# Substitutions in a nanobody against a Thauera response regulatory domain-containing protein

Target, a Thauera response regulatory domain-containing protein: MVEAGALSGWKTAGGHRRIWQDSVDALLARGRTHGGTLRVLIVEDDKLLQTLYRETFSTWPIPLELNIVNHGLDALVELGREQPDLLITDLRMPGVDGFEMIRRLHANPLSSRTSIVVVSALSAQEIAARGPLPKDVTVYRKPIPFHELHGYIQALSAQRRRTHDGA

Starting binder, a 117-residue nanobody (VHH): QVQLVESGGGLVQAGGSLRLSCAASGIIFSDSILAWYRQDPGKQRALVARILTDSRAIYDDSVKGRFTISRDNAKNTVHLQMNSLKPEDTAVYYCNALSISEQKEYWGQGTQVTVSS

Co-folded model of the target and the binder:
Amino acid sequence: MVEAGALSGWKTAGGHRRIWQDSVDALLARGRTHGGTLRVLIVEDDKLLQTLYRETFSTWPIPLELNIVNHGLDALVELGREQPDLLITDLRMPGVDGFEMIRRLHANPLSSRTSIVVVSALSAQEIAARGPLPKDVTVYRKPIPFHELHGYIQALSAQRRRTHDGA
Amino acid sequence: QVQLVESGGGLVQAGGSLRLSCAASGIIFSDSILAWYRQDPGKQRALVARILTDSRAIYDDSVKGRFTISRDNAKNTVHLQMNSLKPEDTAVYYCNALSISEQKEYWGQGTQVTVSS
């Protein structure tokens, strides 16, 4: 099991040691060390919309660490390297089917901390034709609803602070 | 309809100054990100300076310390103060507005700036 591995109990052939507890502690510490700052990953290939995301989010009085990628493959690399608090993604993107990406993330227990928001030009009928998205995935239509995103991110930030403090 | 009208371009000697102005109509100006771009012959437009809705400014490295972008929301104008001009600053300068609510980009017709040696 890779969880215990990166995590527990065995070594790779190269003599590299995987220390399960250290890996789990590092993952948890990443979540805790960002308690006041939300890490947000955005998958958006449109340069205009990337500019809108970056500049609009920067005006909000919420400490955010924003990373924007324009390819689904880059998104998968970033998700495997660091678990963001929030993924904002389109369903249509170069390199990876967005439906497939969301299903893989939702099925992966290592990604359970990541909240997923979809912002897409696809209609509800078009999304339904590809099969339902998981119920805990919030779906917004383009044009990007910055007012609703602001409220969502404020609520997520407050929830992560209460959970961190109360634990 | 949205209109962006630039003014203030012209011919100036190296070391001199120009002030570009852009008057906007047909948009919610206070809800827009404003910018100045430049275009050299045969090239794509490049960002020079951008000013956010809260008046924070972002500059290309080549103009930092020489150019200042500012906005007047009461008059729906954005300005670019261009000091210590160099011949390489010669270009057509375009006003740009990025409407947050409409999620659309608007361009002016451009104004020529020529800096002679």

The site comprises the target's helical residues Leu48, Leu49, Thr51, Leu52, Glu55, Thr56, Ser58, Thr59 and Phe146, plus Pro143 and Ile144 in a loop. Numbering is sequential along each chain, rather than by an antibody scheme.

All structures and binding outcomes here are computed, and none is measured. Each candidate is built from and compared with the reference, the best design so far, initially the starting binder.

## p.Ile100Val

The binder's Ile100, in CDR3, rests against the target's Phe146. Does p.Ile100Val strengthen or weaken the predicted complex?

It strengthens it, and this candidate becomes the reference. Val100 keeps the Phe146 contact and adds the target's Leu52. Being one carbon smaller, valine may settle more easily between these hydrophobic side chains.

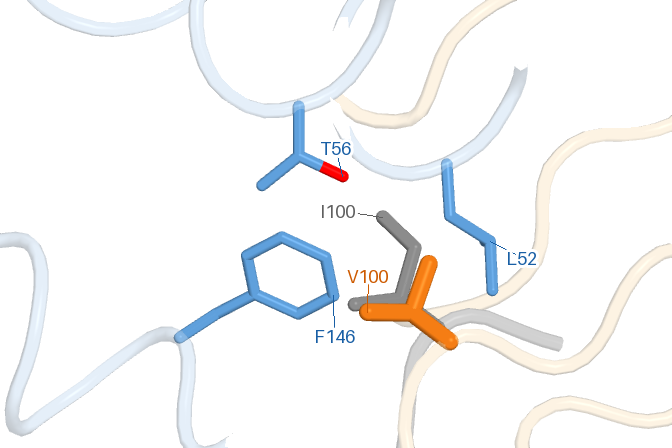
The p.Ile100Val substitution near target Leu52, Thr56 and Phe146, with the old side chain gray, the new one orange and target residues blue. Here and below, any dashes link polar atoms that lie close in one sampled model; some don't hold up in repeat predictions, and the text doesn't count them.

## p.Arg50His/p.Gln103Leu

The binder's Arg50, in CDR2, forms a salt bridge with target Glu55. Its Gln103, in CDR3, contacts target Leu52, Pro143 and Ile144 and hydrogen-bonds to the Ile144 backbone. Can p.Arg50His/p.Gln103Leu be regarded as beneficial for engagement?

No, it is predicted to be highly detrimental, and no reliable pose emerges. Histidine is shorter than arginine and mostly uncharged, while leucine's side chain cannot hydrogen-bond. Either change, or both, could be responsible.

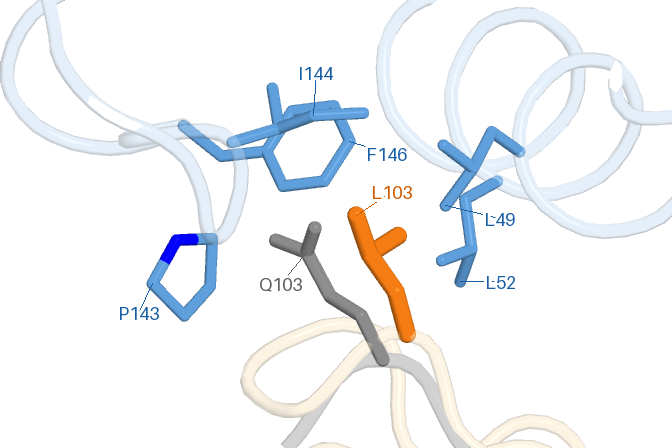
The p.Gln103Leu substitution, overlaid on the reference pose, near target Leu52, Pro143 and Ile144.

## p.Val100Trp

The binder's Val100 lies against target Leu52 and Phe146. Is predicted binding lower or higher after p.Val100Trp?

Much lower, with no dependable placement of the binder. Tryptophan is probably too bulky for a spot where even isoleucine does less well than valine.

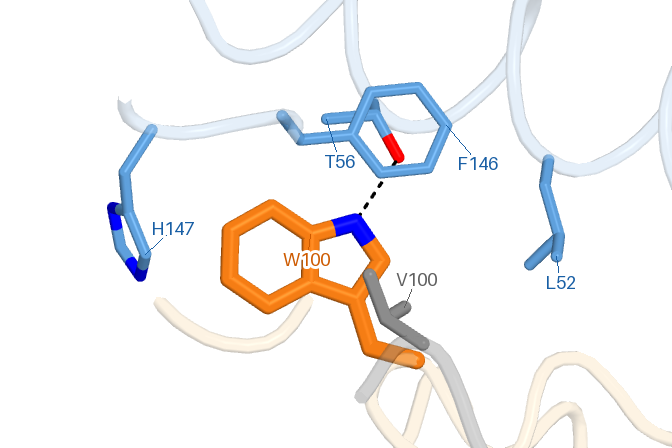
The p.Val100Trp substitution near target Leu52, Thr56, Phe146 and His147.

## p.Ile58Asn

The binder's Ile58, in CDR2, only grazes target Glu55. Does p.Ile58Asn strengthen or weaken the modelled complex?

It does neither, and the reference stays. Asn58 has the same marginal contact, so this position seems too peripheral for a switch from hydrophobic to polar to matter.

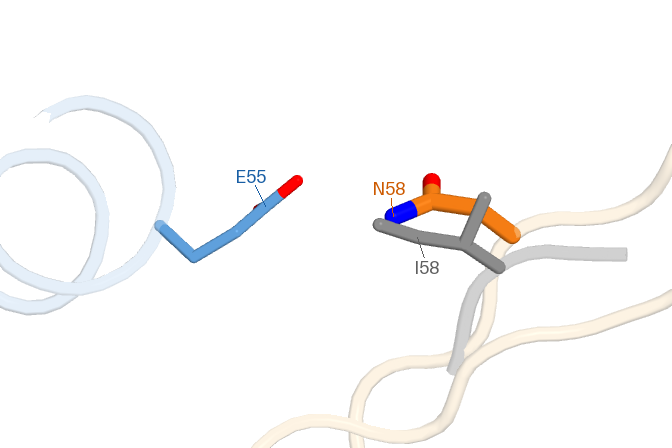
The p.Ile58Asn substitution near target Glu55.

## p.Thr53Ile

The binder's Thr53, in CDR2, just brushes target Thr59. Can p.Thr53Ile be regarded as beneficial for engagement?

No, it is predicted to be inconsequential, so it is not kept. Ile53 makes no lasting contact with the target, suggesting that threonine's hydroxyl contributes little here.

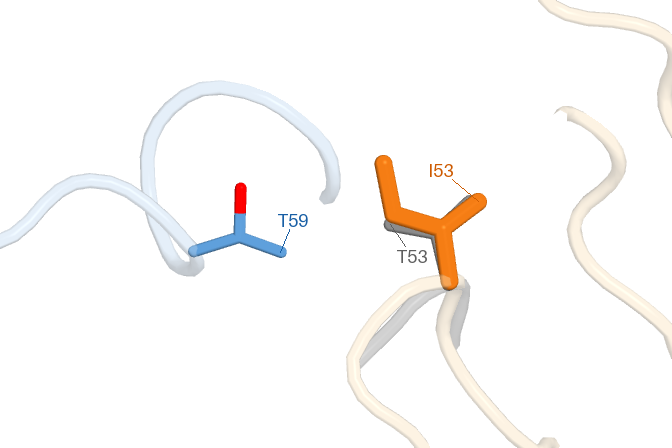
The p.Thr53Ile substitution near target Thr59.

## p.Arg50Lys

The binder's Arg50 pairs with the carboxylate of target Glu55. Is expected binding lower or higher after p.Arg50Lys?

Neither; it is essentially the same, and arginine stays. Lys50 also forms the salt bridge, so either long, positively charged side chain appears to serve.

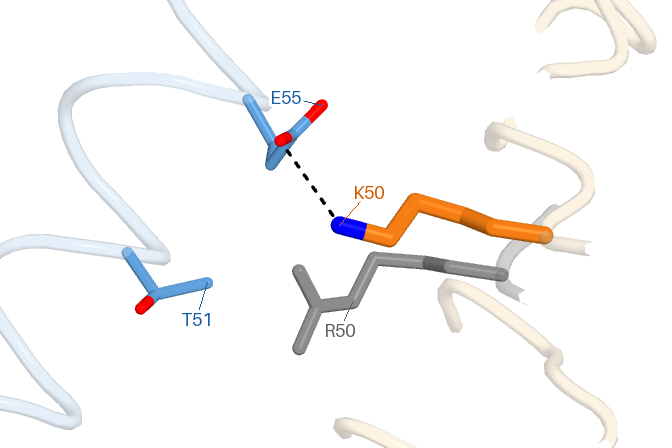
The p.Arg50Lys substitution near target Thr51 and Glu55.

## p.Leu98Phe

The binder's Leu98, in CDR3, nestles against Leu48, Thr51 and Leu52 on the target's helix. Does p.Leu98Phe strengthen or weaken the predicted complex?

It weakens it greatly, leaving the binder's position uncertain. Phenylalanine is hydrophobic too, so the likely problem is shape: a broad, rigid ring may not fit where a branched aliphatic chain does.

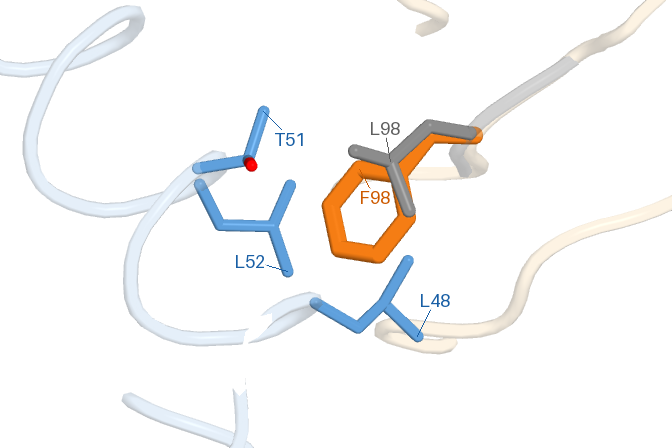
The p.Leu98Phe substitution, overlaid on the reference pose, near target Leu48, Thr51 and Leu52.

## p.Leu98His/p.Val100Glu

The binder's Leu98 and Val100 together cover target Leu48, Thr51, Leu52 and Phe146. Can p.Leu98His/p.Val100Glu be regarded as beneficial for engagement?

No, the prediction is that it is severely detrimental, with no trustworthy pose. A polar ring and a negative charge would both be costly to bury against this mostly hydrophobic patch, though their effects cannot be separated.

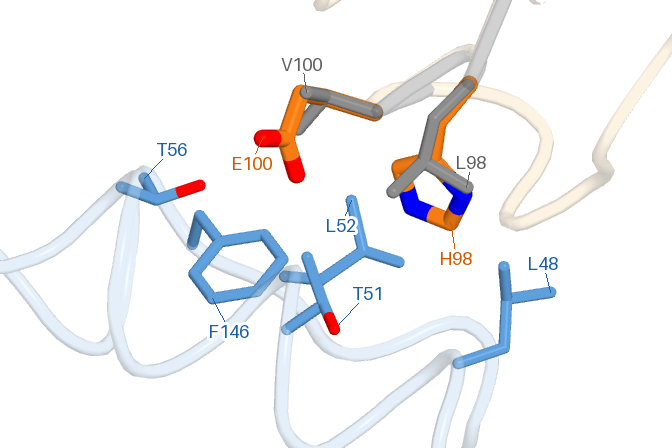
The p.Leu98His/p.Val100Glu pair, overlaid on the reference pose, near target Leu48, Thr51, Leu52 and Phe146.

## p.Thr53Trp

The binder's Thr53 sits at the interface rim, scarcely reaching target Thr59. Is modelled binding lower or higher after p.Thr53Trp?

Lower, even though Trp53 gains contacts with target Thr56 and Thr59. The contacts alone do not explain this. Since isoleucine is tolerated, the much larger ring may disturb how neighboring residues sit.

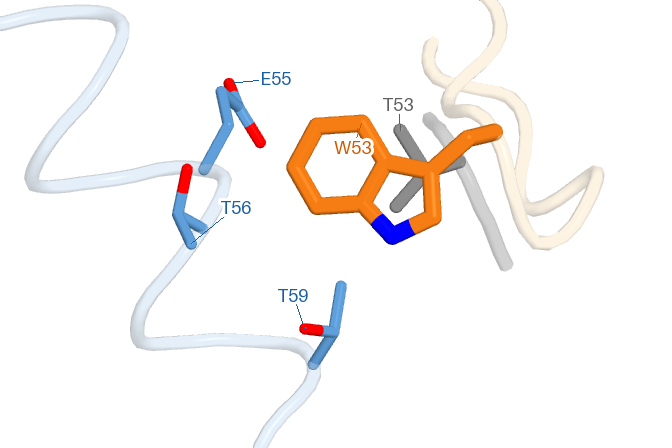
The p.Thr53Trp substitution near target Glu55, Thr56 and Thr59.

## p.Gln103Ala

The binder's Gln103 reaches across target Leu52 and Pro143 to hydrogen-bond with the Ile144 backbone. Does p.Gln103Ala strengthen or weaken the computed complex?

It weakens it sharply, and no convincing pose remains. Alanine offers neither the reach nor the amide, so the binder probably loses an anchor on the target's loop.

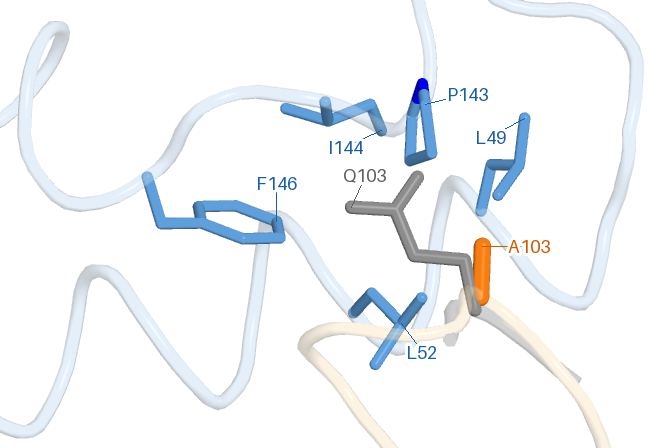
The p.Gln103Ala substitution, overlaid on the reference pose, near target Leu52, Pro143 and Ile144.

## p.Arg50Met

The binder's Arg50 sets a positive charge beside target Glu55. Can p.Arg50Met be regarded as beneficial for engagement?

No, it is expected to be very detrimental, and the binder cannot be placed with confidence. Methionine is long and flexible but neutral. Given that lysine is tolerated, charge seems to be what this reference needs here.

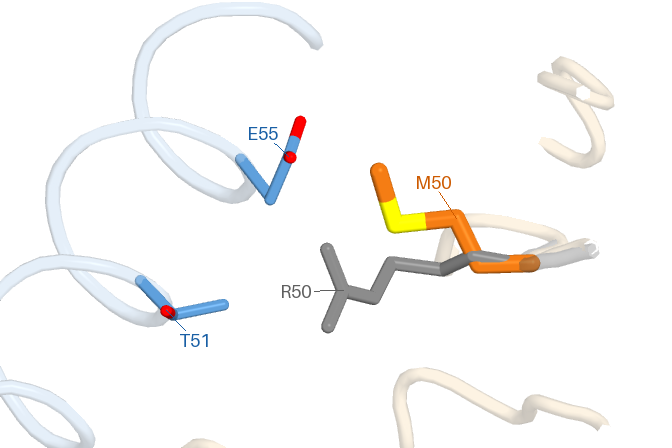
The p.Arg50Met substitution, overlaid on the reference pose, near target Thr51 and Glu55.

## p.Gln103Trp

The binder's Gln103 combines contact with target Leu52, Pro143 and Ile144 with a hydrogen bond to the target's backbone. Is predicted binding lower or higher after p.Gln103Trp?

Far lower, without a reliable pose. Tryptophan can donate a hydrogen bond, but probably not with the same geometry. Taken with alanine, this suggests that the site needs a slender, polar-tipped side chain.

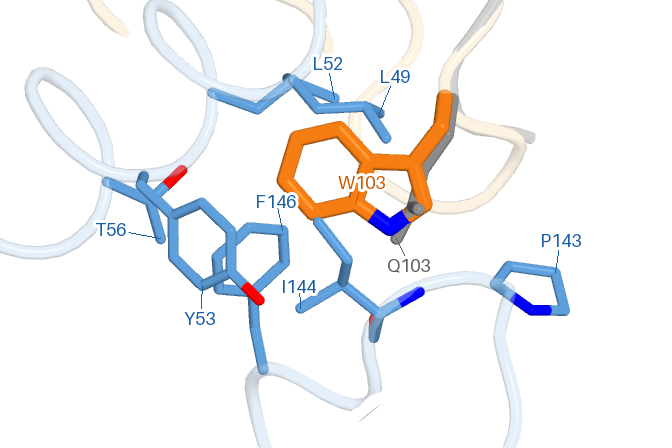
The p.Gln103Trp substitution, overlaid on the reference pose, near target Leu52, Tyr53, Pro143, Ile144 and Phe146.

## p.Ser99Tyr

The binder's Ser99, in CDR3, makes only glancing contact with target Leu52. Does p.Ser99Tyr strengthen or weaken the modelled complex?

It weakens it. Tyr99 finds no stable partner on the target, while the binder's Val100 loses Phe146 and its Arg56 no longer rests against Ser58. The large ring may shift CDR3 or tilt the whole binder.

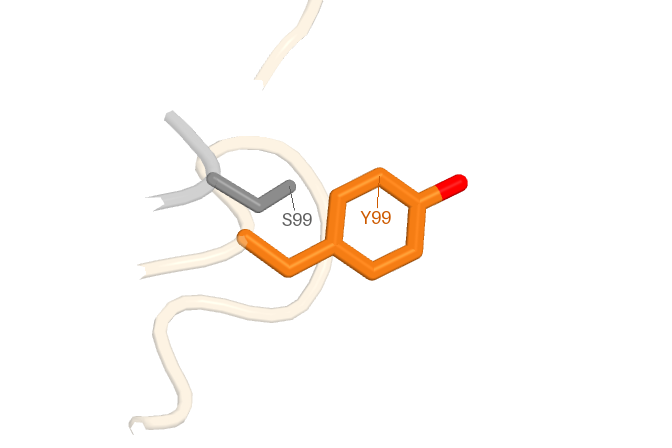
The p.Ser99Tyr substitution, with no target residue close enough to be drawn.

## p.Leu52Tyr

The binder's own Leu52, in CDR2, leans on target Glu55. Can p.Leu52Tyr be regarded as beneficial for engagement?

No, it is predicted to be strongly detrimental, and the pose becomes uncertain. Leucine likely fits closely against the glutamate's nonpolar stem, leaving too little room for tyrosine.

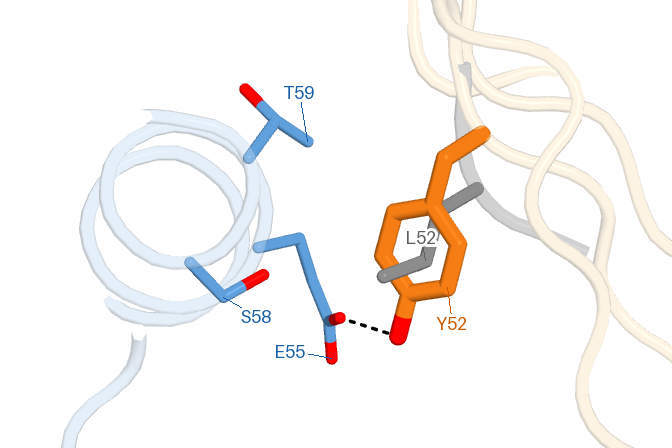
The p.Leu52Tyr substitution near target Glu55, Ser58 and Thr59.

## p.Arg56Gly/p.Leu98Ile

The binder's Arg56, in CDR2, lies against target Ser58 and hydrogen-bonds to it, backbone included. Its Leu98 contacts target Leu48, Thr51 and Leu52. Is computed binding lower or higher after p.Arg56Gly/p.Leu98Ile?

Higher, and this candidate becomes the reference. Gly56 has no persistent target contact, while Ile98 keeps all of leucine's partners, so the contacts do not explain the gain. Isoleucine may fit better, or glycine may relax CDR2, but neither is tested alone. The Ser58 hydrogen bonds appear dispensable in this combination.

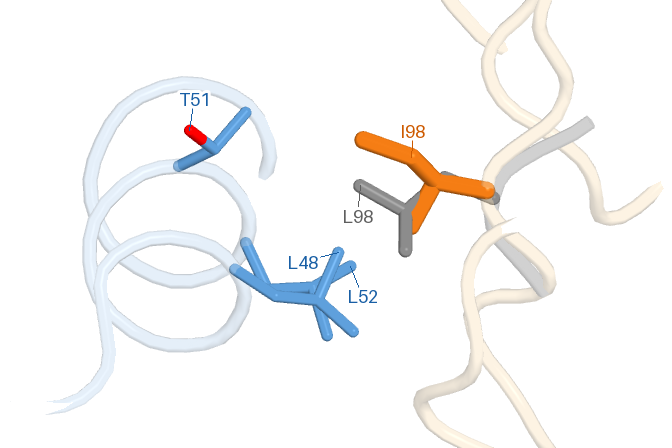
The p.Leu98Ile substitution near target Leu48, Thr51 and Leu52.

## p.Ile33Phe

The binder's Ile33, in CDR1, sits against target Glu55. Does p.Ile33Phe strengthen or weaken the predicted complex?

It strengthens it greatly, and this candidate becomes the reference. Phe33 contacts both Glu55 and Thr56 on the target, while the binder's Arg50 loses its contact and salt bridge with Glu55. The ring plausibly covers enough of the helix to outweigh that loss.

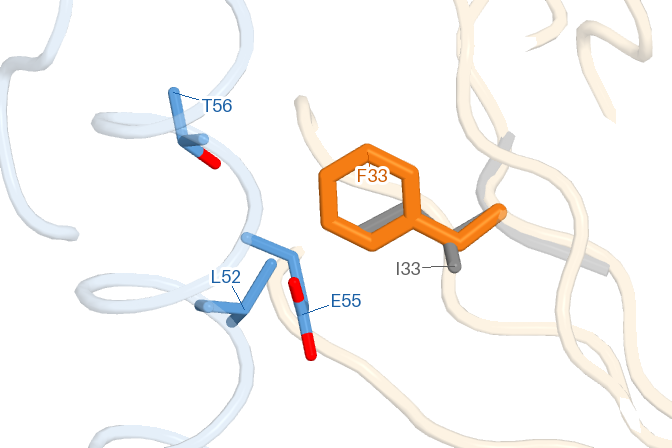
The p.Ile33Phe substitution, with the old binder overlaid on the new pose, near target Leu52, Glu55 and Thr56.

## The resulting design

The best design overall carries p.Ile33Phe/p.Arg56Gly/p.Leu98Ile/p.Ile100Val. It is predicted to bind far better than the starting binder, with a confidently modelled interface.

Final sequence: QVQLVESGGGLVQAGGSLRLSCAASGIIFSDSFLAWYRQDPGKQRALVARILTDSGAIYDDSVKGRFTISRDNAKNTVHLQMNSLKPEDTAVYYCNAISVSEQKEYWGQGTQVTVSS

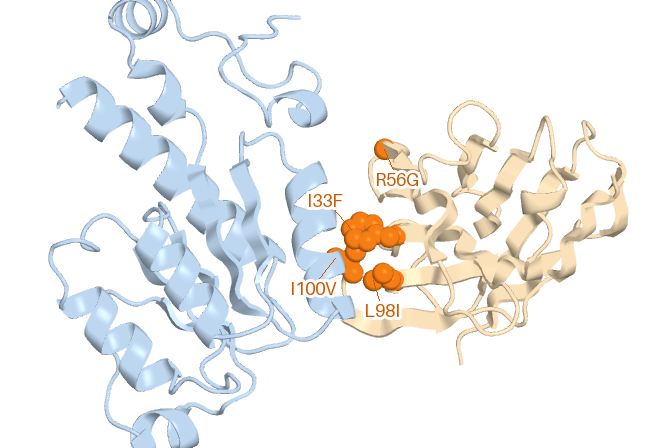
The whole final complex, with the target pale blue, the binder pale orange and side chains that differ from the start as orange spheres.

## What this target wants from a binder

The predictions favor compact aliphatic side chains in CDR3 against the target's hydrophobic patch: isoleucine or leucine at binder position 98, facing Leu48 and Leu52, and valine at 100, facing Leu52 and Phe146. They favor keeping the binder's Gln103, whose hydrogen bond to the Ile144 backbone persists in the final design. The binder's Glu105 also contacts target Leu48, but is untested.

Further along the target's helix, they favor phenylalanine at binder position 33, over Glu55 and Thr56, and leucine at 52, against Glu55 and Thr59. The binder's Asp54, also untested, meets Thr59. With isoleucine at 33, position 50 appears to need arginine or lysine. The salt bridge disappears with Phe33, but whether Arg50 can then be replaced is unknown. Binder position 58 accepts asparagine, 53 accepts isoleucine, and 56 accepts glycine alongside Ile98.

The predictions argue against the large rings tried at binder positions 52, 53, 98, 99, 100 and 103, against trimming Gln103 to alanine, and against making 98 and 100 polar together. Of the positions tested, only 33 rewards an aromatic ring.